Engineer: The target is a DUF4406 domain-containing protein from Pseudomonadota, possibly just one domain of it: MIHLYISGPMTGLPDFNRPAFHQAAAELRAAGYQVTNPAEKDTPTEAPWIEHMRADVKAMMDCDGVALLDGWSASRGANIEVHLAHGLGLPVHGVFVWRCGLVHLPTQPIMEG

The starting binder is a nanobody: EVQLVESGGGLVQPGGSLTLSCAASGSTYPPYIMAWYRQAPGKKRELVAGINRNGKAGYMDSVKGRFTISRDNAKNSVYLQMNSLRAEDTAVYYCAALSSYIYASEFDYWGQGTLVTVSS

Predicted structure:
Amino acid sequence: MIHLYISGPMTGLPDFNRPAFHQAAAELRAAGYQVTNPAEKDTPTEAPWIEHMRADVKAMMDCDGVALLDGWSASRGANIEVHLAHGLGLPVHGVFVWRCGLVHLPTQPIMEG
Amino acid sequence: EVQLVESGGGLVQPGGSLTLSCAASGSTYPPYIMAWYRQAPGKKRELVAGINRNGKAGYMDSVKGRFTISRDNAKNSVYLQMNSLRAEDTAVYYCAALSSYIYASEFDYWGQGTLVTVSS
Repeated sequence: MIHLYISGPMTGLPDFNRPAFHQAAAELRAAGYQVTNPAEKDTPTEAPWIEHMRADVKAMMDCDGVALLDGWSASRGANIEVHLAHGLGLPVHGVFVWRCGLVHLPTQPIMEG
Repeated sequence: EVQLVESGGGLVQPGGSLTLSCAASGSTYPPYIMAWYRQAPGKKRELVAGINRNGKAGYMDSVKGRFTISRDNAKNSVYLQMNSLRAEDTAVYYCAALSSYIYASEFDYWGQGTLVTVSS
């Protein structure tokens, strides 16, 4: 099962953009992916930004790829995650691309029956 | 360097049909994913449809059943058949290509756009 990490903007958006993260997680899970959704983590909302960032990066390291929300390029945290994913060779695509099964990973077959 | 050239835009009545074409030049290897985006005045650019090398296609919800994306790998071309057109489909349509699955935070190449106007 392909395991995806959701990356996108949170800071400065209504409710830290949690509705967008939760919607993407539901769509990707319905498409057959295992999903790590940073909006579901236990880190208190009021915790320092760096504590959130460290938890997020640690969680991303266990995933097979990154699914991007709209608006990611204006997000400091998402840019760090994308930069690391590119450097580590983790595939990075928009949620739509993953959801529609358009990605073939070299070591895993497409998850369609 | 890949260059993308769209064609097929124009003025059409509601309920009508159009076929958009996009030819990719400057590469002998078919792009990993080809896609159509659109941008209406005052709105964000949105992904309409995408297709991979194997012909697997995906669509945004509002166009499912009306639009069909296809590709011809031998011609490095992608097509968008648009049926049952509505005024809300009025936009500049952009072809986009992704050459590699690993470094794909954004599509690598973009066309100049072709205008589709749906008006009675």

How does it sit?

Analyst: Every structure and outcome here is a computed prediction, unconfirmed by experiment. Numbering is sequential along each chain and follows no antibody scheme.

The binder's CDR3 loop lies along a target strand, with backbone hydrogen bonds from Tyr101 to target His93 and from Ser105 to target Val92. Tyr101 also rests against target Pro91, Leu105 and Pro106, while Ile102, Tyr103, Ala104 and Ser105 meet target Gly89, His86, His93 and Trp72, respectively. Binder Ile33 and Asn52 lean on Leu102 in a target loop, Tyr32 hydrogen-bonds to the backbone of target His104, and framework Leu47 touches target Phe96.

Engineer: Suppose the first round changes binder Ile33 to Thr and Lys56 to Arg. Is it a poorer binder?

Analyst: Yes, it is predicted to be poorer, so the start remains the incumbent, the best design so far. Ile33 rests on target Leu102 and Lys56 grazes the same loop, but the variant has no reliable placement. Polar threonine may cover that leucine less well, though the mutations cannot be judged separately.

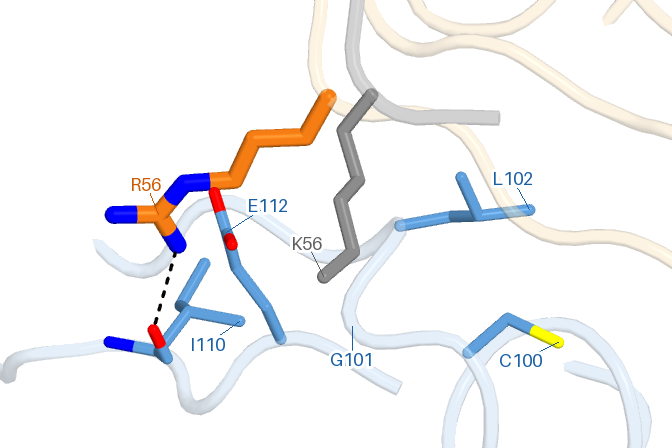
Lys56 to Arg near target Cys100, Gly101 and Leu102, with the old side chain gray, the new one orange and target residues blue. The close-ups each come from a single predicted structure, whose polar contacts are dashed; the text follows the consensus of the predictions, so the two can differ.

Engineer: What is your verdict on Arg53 to Asn, Asn54 to Arg and Tyr101 to Pro: a help, a hindrance or neither?

Analyst: A predicted help, and this becomes the incumbent. Positions 53 and 54 go from little or no contact to hydrogen bonding with target His104, and both Arg54 and Tyr32 now lie against it. Pro101 gives up tyrosine's packing but keeps the backbone bond to target His93. Engaging His104, whose ring suits polar and flat partners, may outweigh that loss.

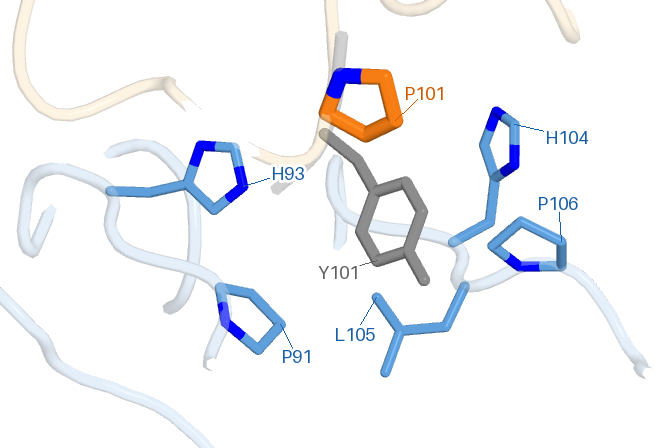
Tyr101 to Pro beside target Pro91, His93, Leu105 and Pro106.

Engineer: Do Ile33 to Leu, Ile102 to Leu and Ser105 to Ala improve affinity?

Analyst: No, predicted affinity is about steady, and the incumbent stays. Leu33 reaches target Val97 as well as target Leu102. Binder Leu102 meets target Pro91 and pairs backbones with target Val92, where isoleucine only brushes the surface. Ala105, like serine, touches target Trp72. Arg54 loses its hydrogen bond to target His104, perhaps cancelling the gains.

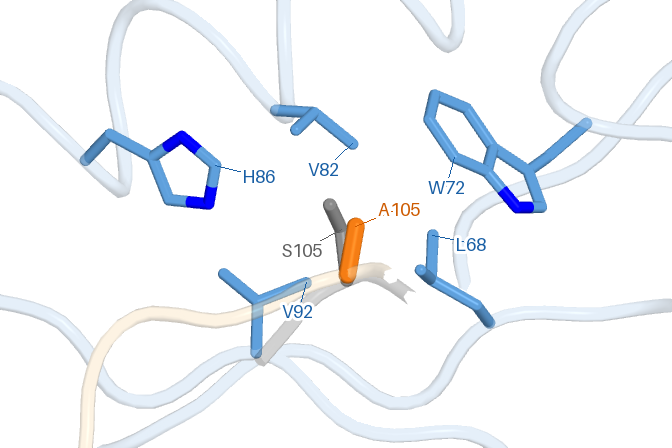
Ser105 to Ala among target Trp72, Val82 and Val92.

Engineer: Is binding lost with Ile33 to His, Gly50 to Pro and Asn52 to Val?

Analyst: Yes, predicted binding declines sharply, and the variant's position is uncertain. In the incumbent, Ile33 and Asn52 press on target Leu102, Asn52 hydrogen-bonds to its backbone, and Gly50 lies close by. Valine's side chain cannot make that bond, histidine adds polarity and proline constrains the backbone, so any of them could contribute.

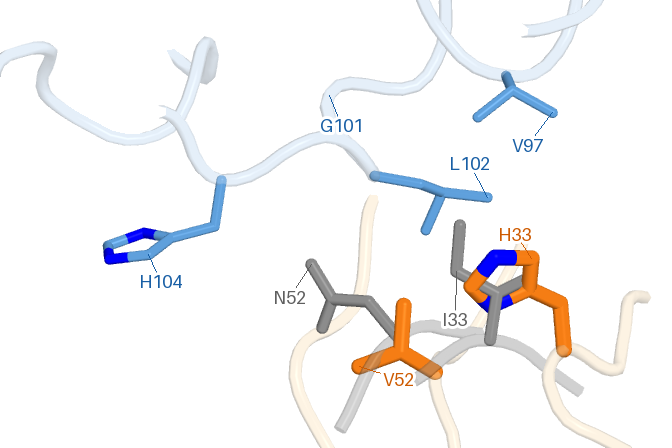
Asn52 to Val and Ile33 to His near target Val97, Leu102 and His104.

Engineer: Is binding diminished with Leu98 to Tyr, Ile102 to Leu and Ser105 to Leu?

Analyst: Yes, modelled binding is diminished. Tyr98 turns a faint touch on target His93 into packing and a hydrogen bond, binder Leu102 gains target Pro91, and binder Leu105 extends from target Trp72 to Val82 and Val92. However, Asn52 and Lys56 no longer pack against target Leu102. Extra bulk in CDR3 may shift CDR2 away from its contacts.

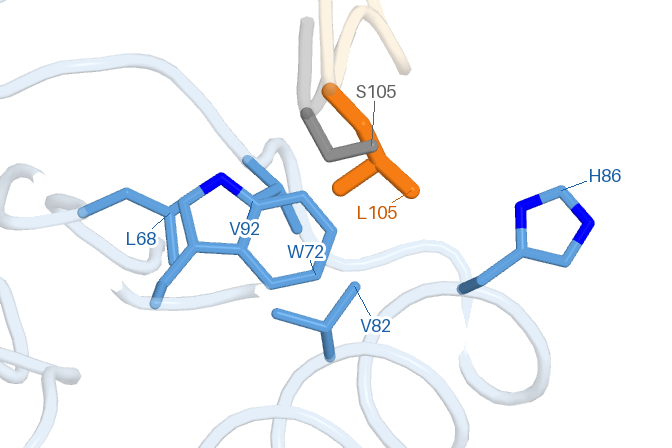
Ser105 to Leu among target Trp72, Val82 and Val92.

Engineer: Should Gly50 to Met, Asn52 to Tyr and Tyr59 to Val count as a downgrade?

Analyst: Yes, a large predicted downgrade, with no dependable pose. The incumbent's Gly50 and Tyr59 both skim target Phe96, while Asn52 bonds to the backbone of target Leu102. Methionine and tyrosine may be too large for that close approach.

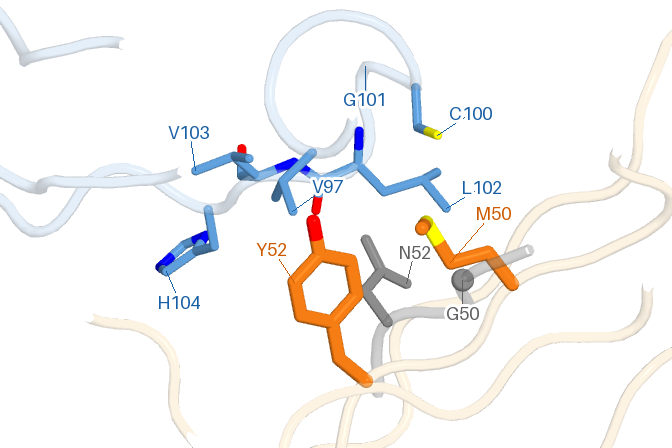
Asn52 to Tyr and Gly50 to Met near target Val97, Gly101 and Leu102.

Engineer: Suppose Tyr32 to Arg, Arg54 to Lys and Phe107 to Tyr are present. Does the binder become poorer?

Analyst: Yes, poorer by prediction. Tyr32 and Arg54 each offer target His104 packing and hydrogen bonding, whereas Arg32 hardly reaches it and Lys54 has no lasting contact. Pro101 also loses its bond to target His93. Tyr107 newly grazes target Val97 and Lys56 gains target Gly101, apparently too little to compensate. Positive charge alone seems insufficient around His104.

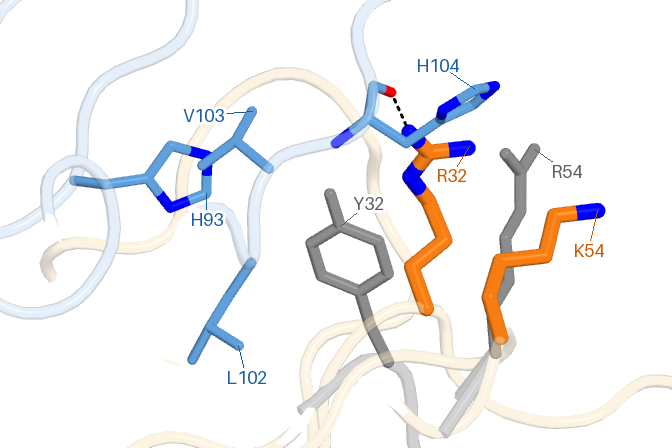
Tyr32 to Arg and Arg54 to Lys around target Val103 and His104.

Engineer: Are Lys56 to Leu and Tyr59 to Trp a help, a hindrance or neither?

Analyst: A major hindrance to predicted binding. In the incumbent, Lys56 lies on target Leu102 and Tyr59 brushes target Phe96, Arg99 and Cys100. The variant cannot be placed with confidence. Lysine may suit this spot because its flexible stem packs while its charged tip stays in water, but the bulky tryptophan could also be responsible.

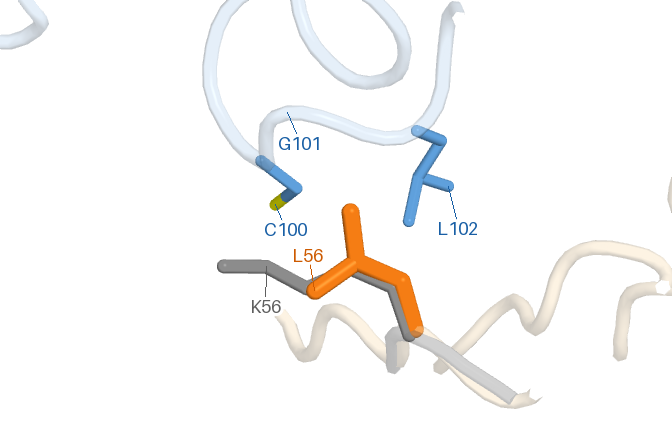
Lys56 to Leu, laid onto the earlier design's pose, beside target Cys100, Gly101 and Leu102.

Engineer: Does affinity improve with Asn52 to Glu and Asn53 to Tyr?

Analyst: No, computed affinity drops steeply, and no clear pose emerges. The incumbent's Asn52 hydrogen-bonds to target Leu102 and Asn53 to target His104. Glutamate is longer, charged and unable to donate a side-chain hydrogen bond, and tyrosine is much larger, so both may fit poorly.

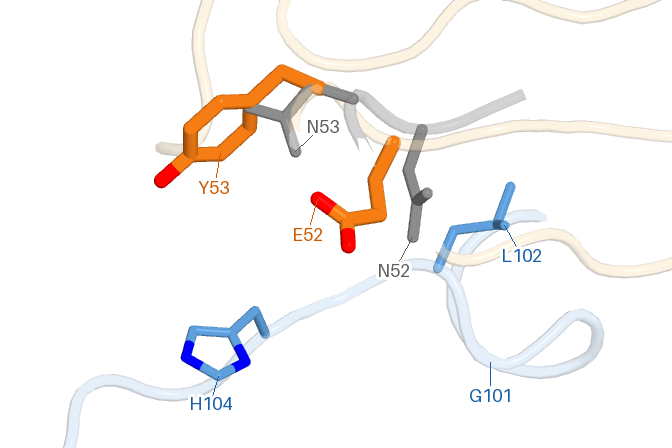
Asn52 to Glu and Asn53 to Tyr near target Gly101, Leu102 and His104.

Engineer: Is binding lost with Tyr32 to His, Gly50 to Phe and Gly58 to Ala?

Analyst: Yes, it is expected to decline greatly, and the new contacts are uncertain. Tyr32 holds target His104 in the incumbent, and both glycines just reach target Phe96 and Leu102. Adding side chains there may crowd the interface, while the shorter histidine may miss tyrosine's hydrogen bond.

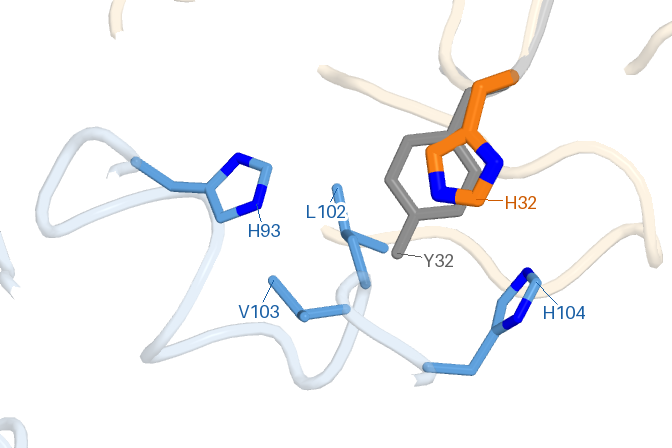
Tyr32 to His, laid onto the earlier design's pose, near target His93 and His104.

Engineer: Is binding diminished with Ser99 to Lys, Ala104 to Gly and Ser105 to Ala?

Analyst: No, predicted binding is greatly enhanced, making this the incumbent. Gly104 trades alanine's contact with target His93 for a backbone hydrogen bond to target Val92. Ala105 and Ile102 also pair with that backbone, and Ala105 stays on target Trp72. Position 99 makes no stable contact either way. Glycine's flexibility may let CDR3 settle against the strand, though this round does not isolate it.

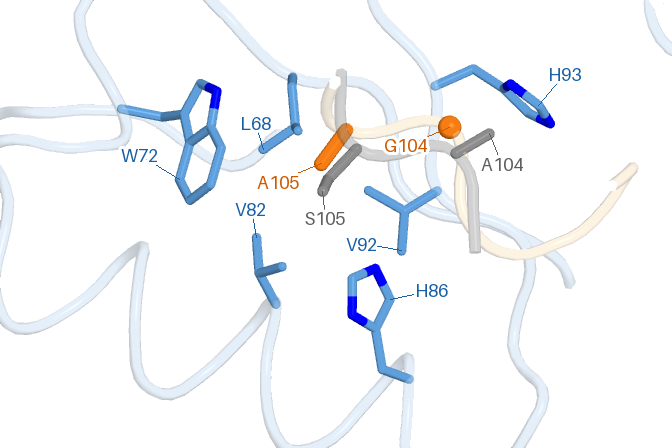
Ser105 to Ala and Ala104 to Gly beside target Trp72, Val92 and His93.

Engineer: Is the variant with Lys56 to Leu, Tyr103 to Arg and Glu106 to Leu a downgrade?

Analyst: Yes, a severe predicted downgrade, without a trustworthy placement. The original residues rest on target Leu102, His86 and Trp72, respectively, so these mutations may disturb the CDR2 and CDR3 contacts at once. Leu56 appears in a losing variant again, though never alone.

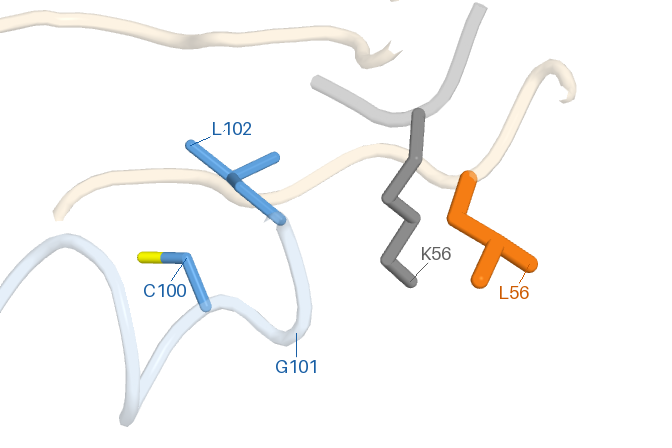
Lys56 to Leu near target Cys100, Gly101 and Leu102.

Engineer: Do Pro31 to Phe and Ile102 to Leu improve affinity?

Analyst: Yes, predicted affinity improves, and both join the incumbent. Neither residue at 31 steadily touches the target. Binder Leu102 keeps isoleucine's contact with target Pro91 and backbone bond to target Val92, but leaves target Gly89. These contacts do not explain the gain.

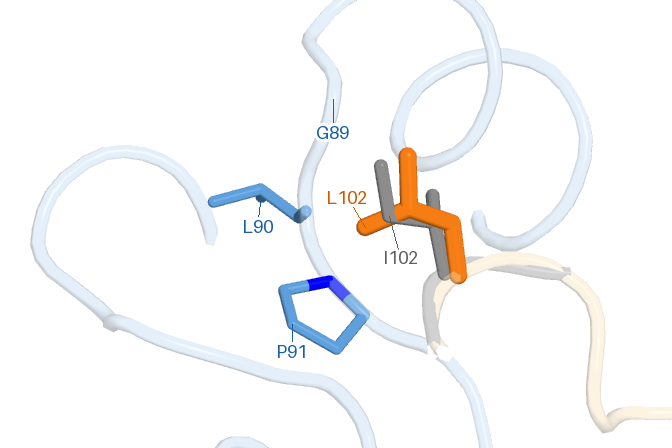
Ile102 to Leu beside target Gly89, Leu90 and Pro91.

Engineer: Suppose the binder carries Asn52 to His, Leu98 to Tyr and Leu102 to Ile. Is it poorer?

Analyst: Yes, far poorer by prediction, with no settled pose. The incumbent's Asn52 bonds to target Leu102 and nestles against it and His104. Leu98 skims target His93, and binder Leu102 lies on target Pro91. Isoleucine at 102 and tyrosine at 98 each permit a pose in earlier rounds, so suspicion falls on the larger ring at 52.

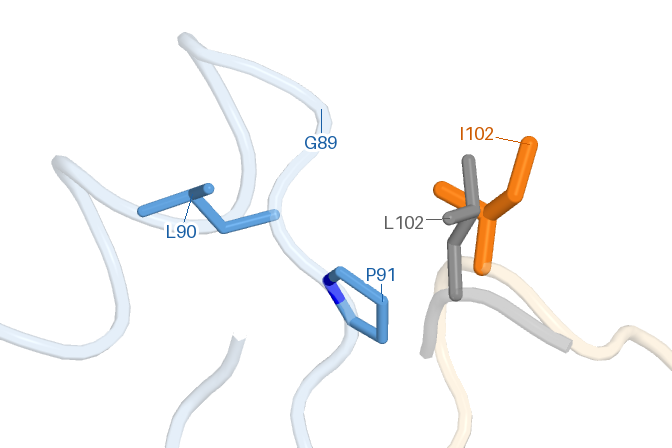
Binder Leu102 to Ile beside target Gly89, Leu90 and Pro91.

Engineer: What is the verdict on Asn52 to Leu, Leu98 to Arg and Ala105 to Leu?

Analyst: A large predicted hindrance, leaving the binder's placement unresolved. Leucine resembles Asn52 in size but lacks the amide for bonding to target Leu102. Arginine brings charge to a position that grazes target His93, and leucine adds bulk where alanine meets target Trp72. Each might interfere.

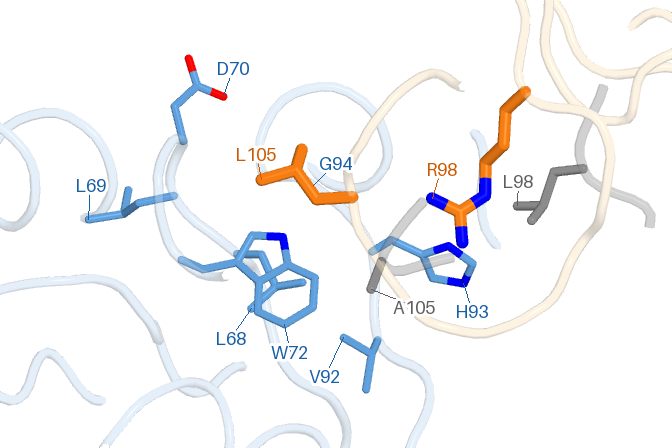
Ala105 to Leu and Leu98 to Arg near target Trp72, Val92 and His93.

Engineer: Does affinity rise with binder Lys56 to Tyr, Leu102 to Thr and Glu106 to Leu?

Analyst: No, modelled affinity falls a long way. Position 56 moves from target Leu102 to Gly101, and Asn52 stops packing on that leucine. Thr102 lets go of target Pro91 and Val92, Leu106 leaves target Trp72, and Pro101 and Gly104 lose their bonds to the strand. Small, polar threonine may support the loop poorly, but the blame could be shared.

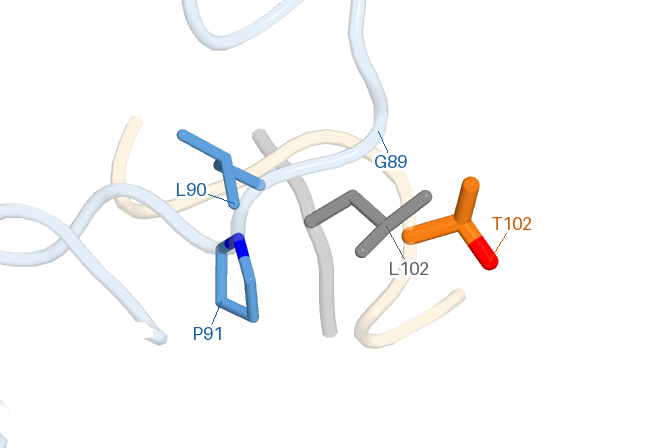
Binder Leu102 to Thr beside target Gly89, Leu90 and Pro91.

Engineer: Is binding lost with Asn53 to Ser, Pro101 to Tyr and Gly104 to Ala?

Analyst: Yes, predicted binding declines heavily. Ser53 loses what is by now a faint touch on target His104. Tyr101 regains target Pro91, Leu105 and Pro106, and binder Leu102 gains target Gly89. Yet positions 102 and 104 lose their backbone bonds to target Val92, Tyr103 leaves target His86, and Lys56 leaves target Leu102. Strand pairing seems to matter more than the added packing.

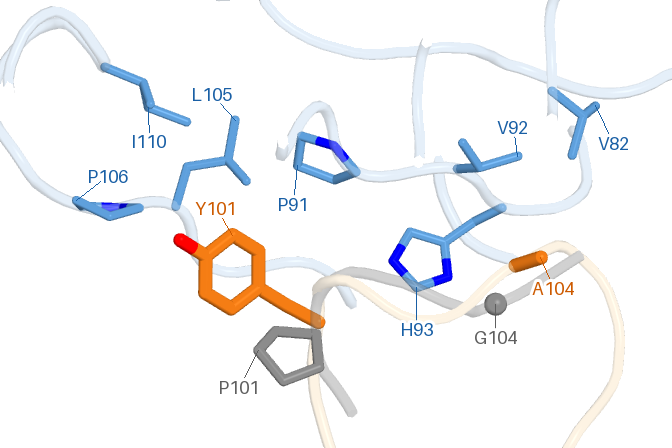
Pro101 to Tyr and Gly104 to Ala near target Pro91, Val92, His93 and Pro106.

Engineer: Which design is best overall?

Analyst: The incumbent from round thirteen, predicted to bind far better than the start, with a confidently modelled interface. It carries Pro31 to Phe, Arg53 to Asn, Asn54 to Arg, Ser99 to Lys, Tyr101 to Pro, Ile102 to Leu, Ala104 to Gly and Ser105 to Ala.

Its sequence is: EVQLVESGGGLVQPGGSLTLSCAASGSTYPFYIMAWYRQAPGKKRELVAGINNRGKAGYMDSVKGRFTISRDNAKNSVYLQMNSLRAEDTAVYYCAALKSPLYGAEFDYWGQGTLVTVSS

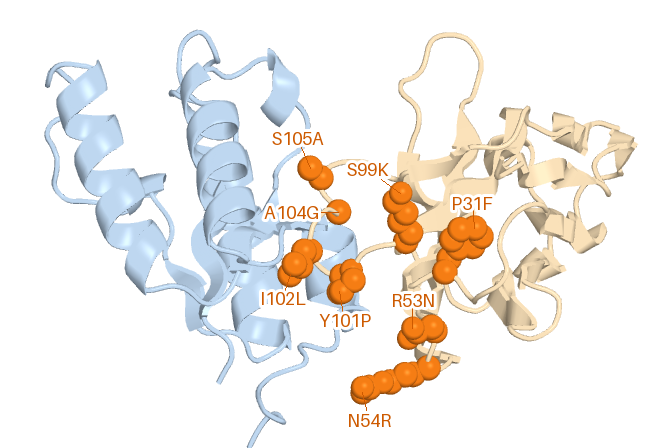
The whole final complex, with the target pale blue, the binder pale orange and side chains that differ from the start as orange spheres.

Engineer: What does this target want from a binder?

Analyst: The mutations come in groups, so preferences at single positions are inferences. The predictions favor a CDR3 whose backbone bonds to target Val92 and His93, with proline at 101, leucine at 102 against target Pro91, and small residues at 104 and 105, here glycine and alanine. Binder Tyr103 and Glu106 flank these on target His86 and Trp72.

They also favor hydrophobic Ile33, the short amide of Asn52 and the long stem of Lys56 around target Leu102, with Tyr32 and Arg54 against target His104 and Leu47 on target Phe96. They disfavor replacing binder Asn52 or Lys56, enlarging Gly50, and adding bulk at 98 or 105, especially where new packing costs existing contacts with the target's strand or loop.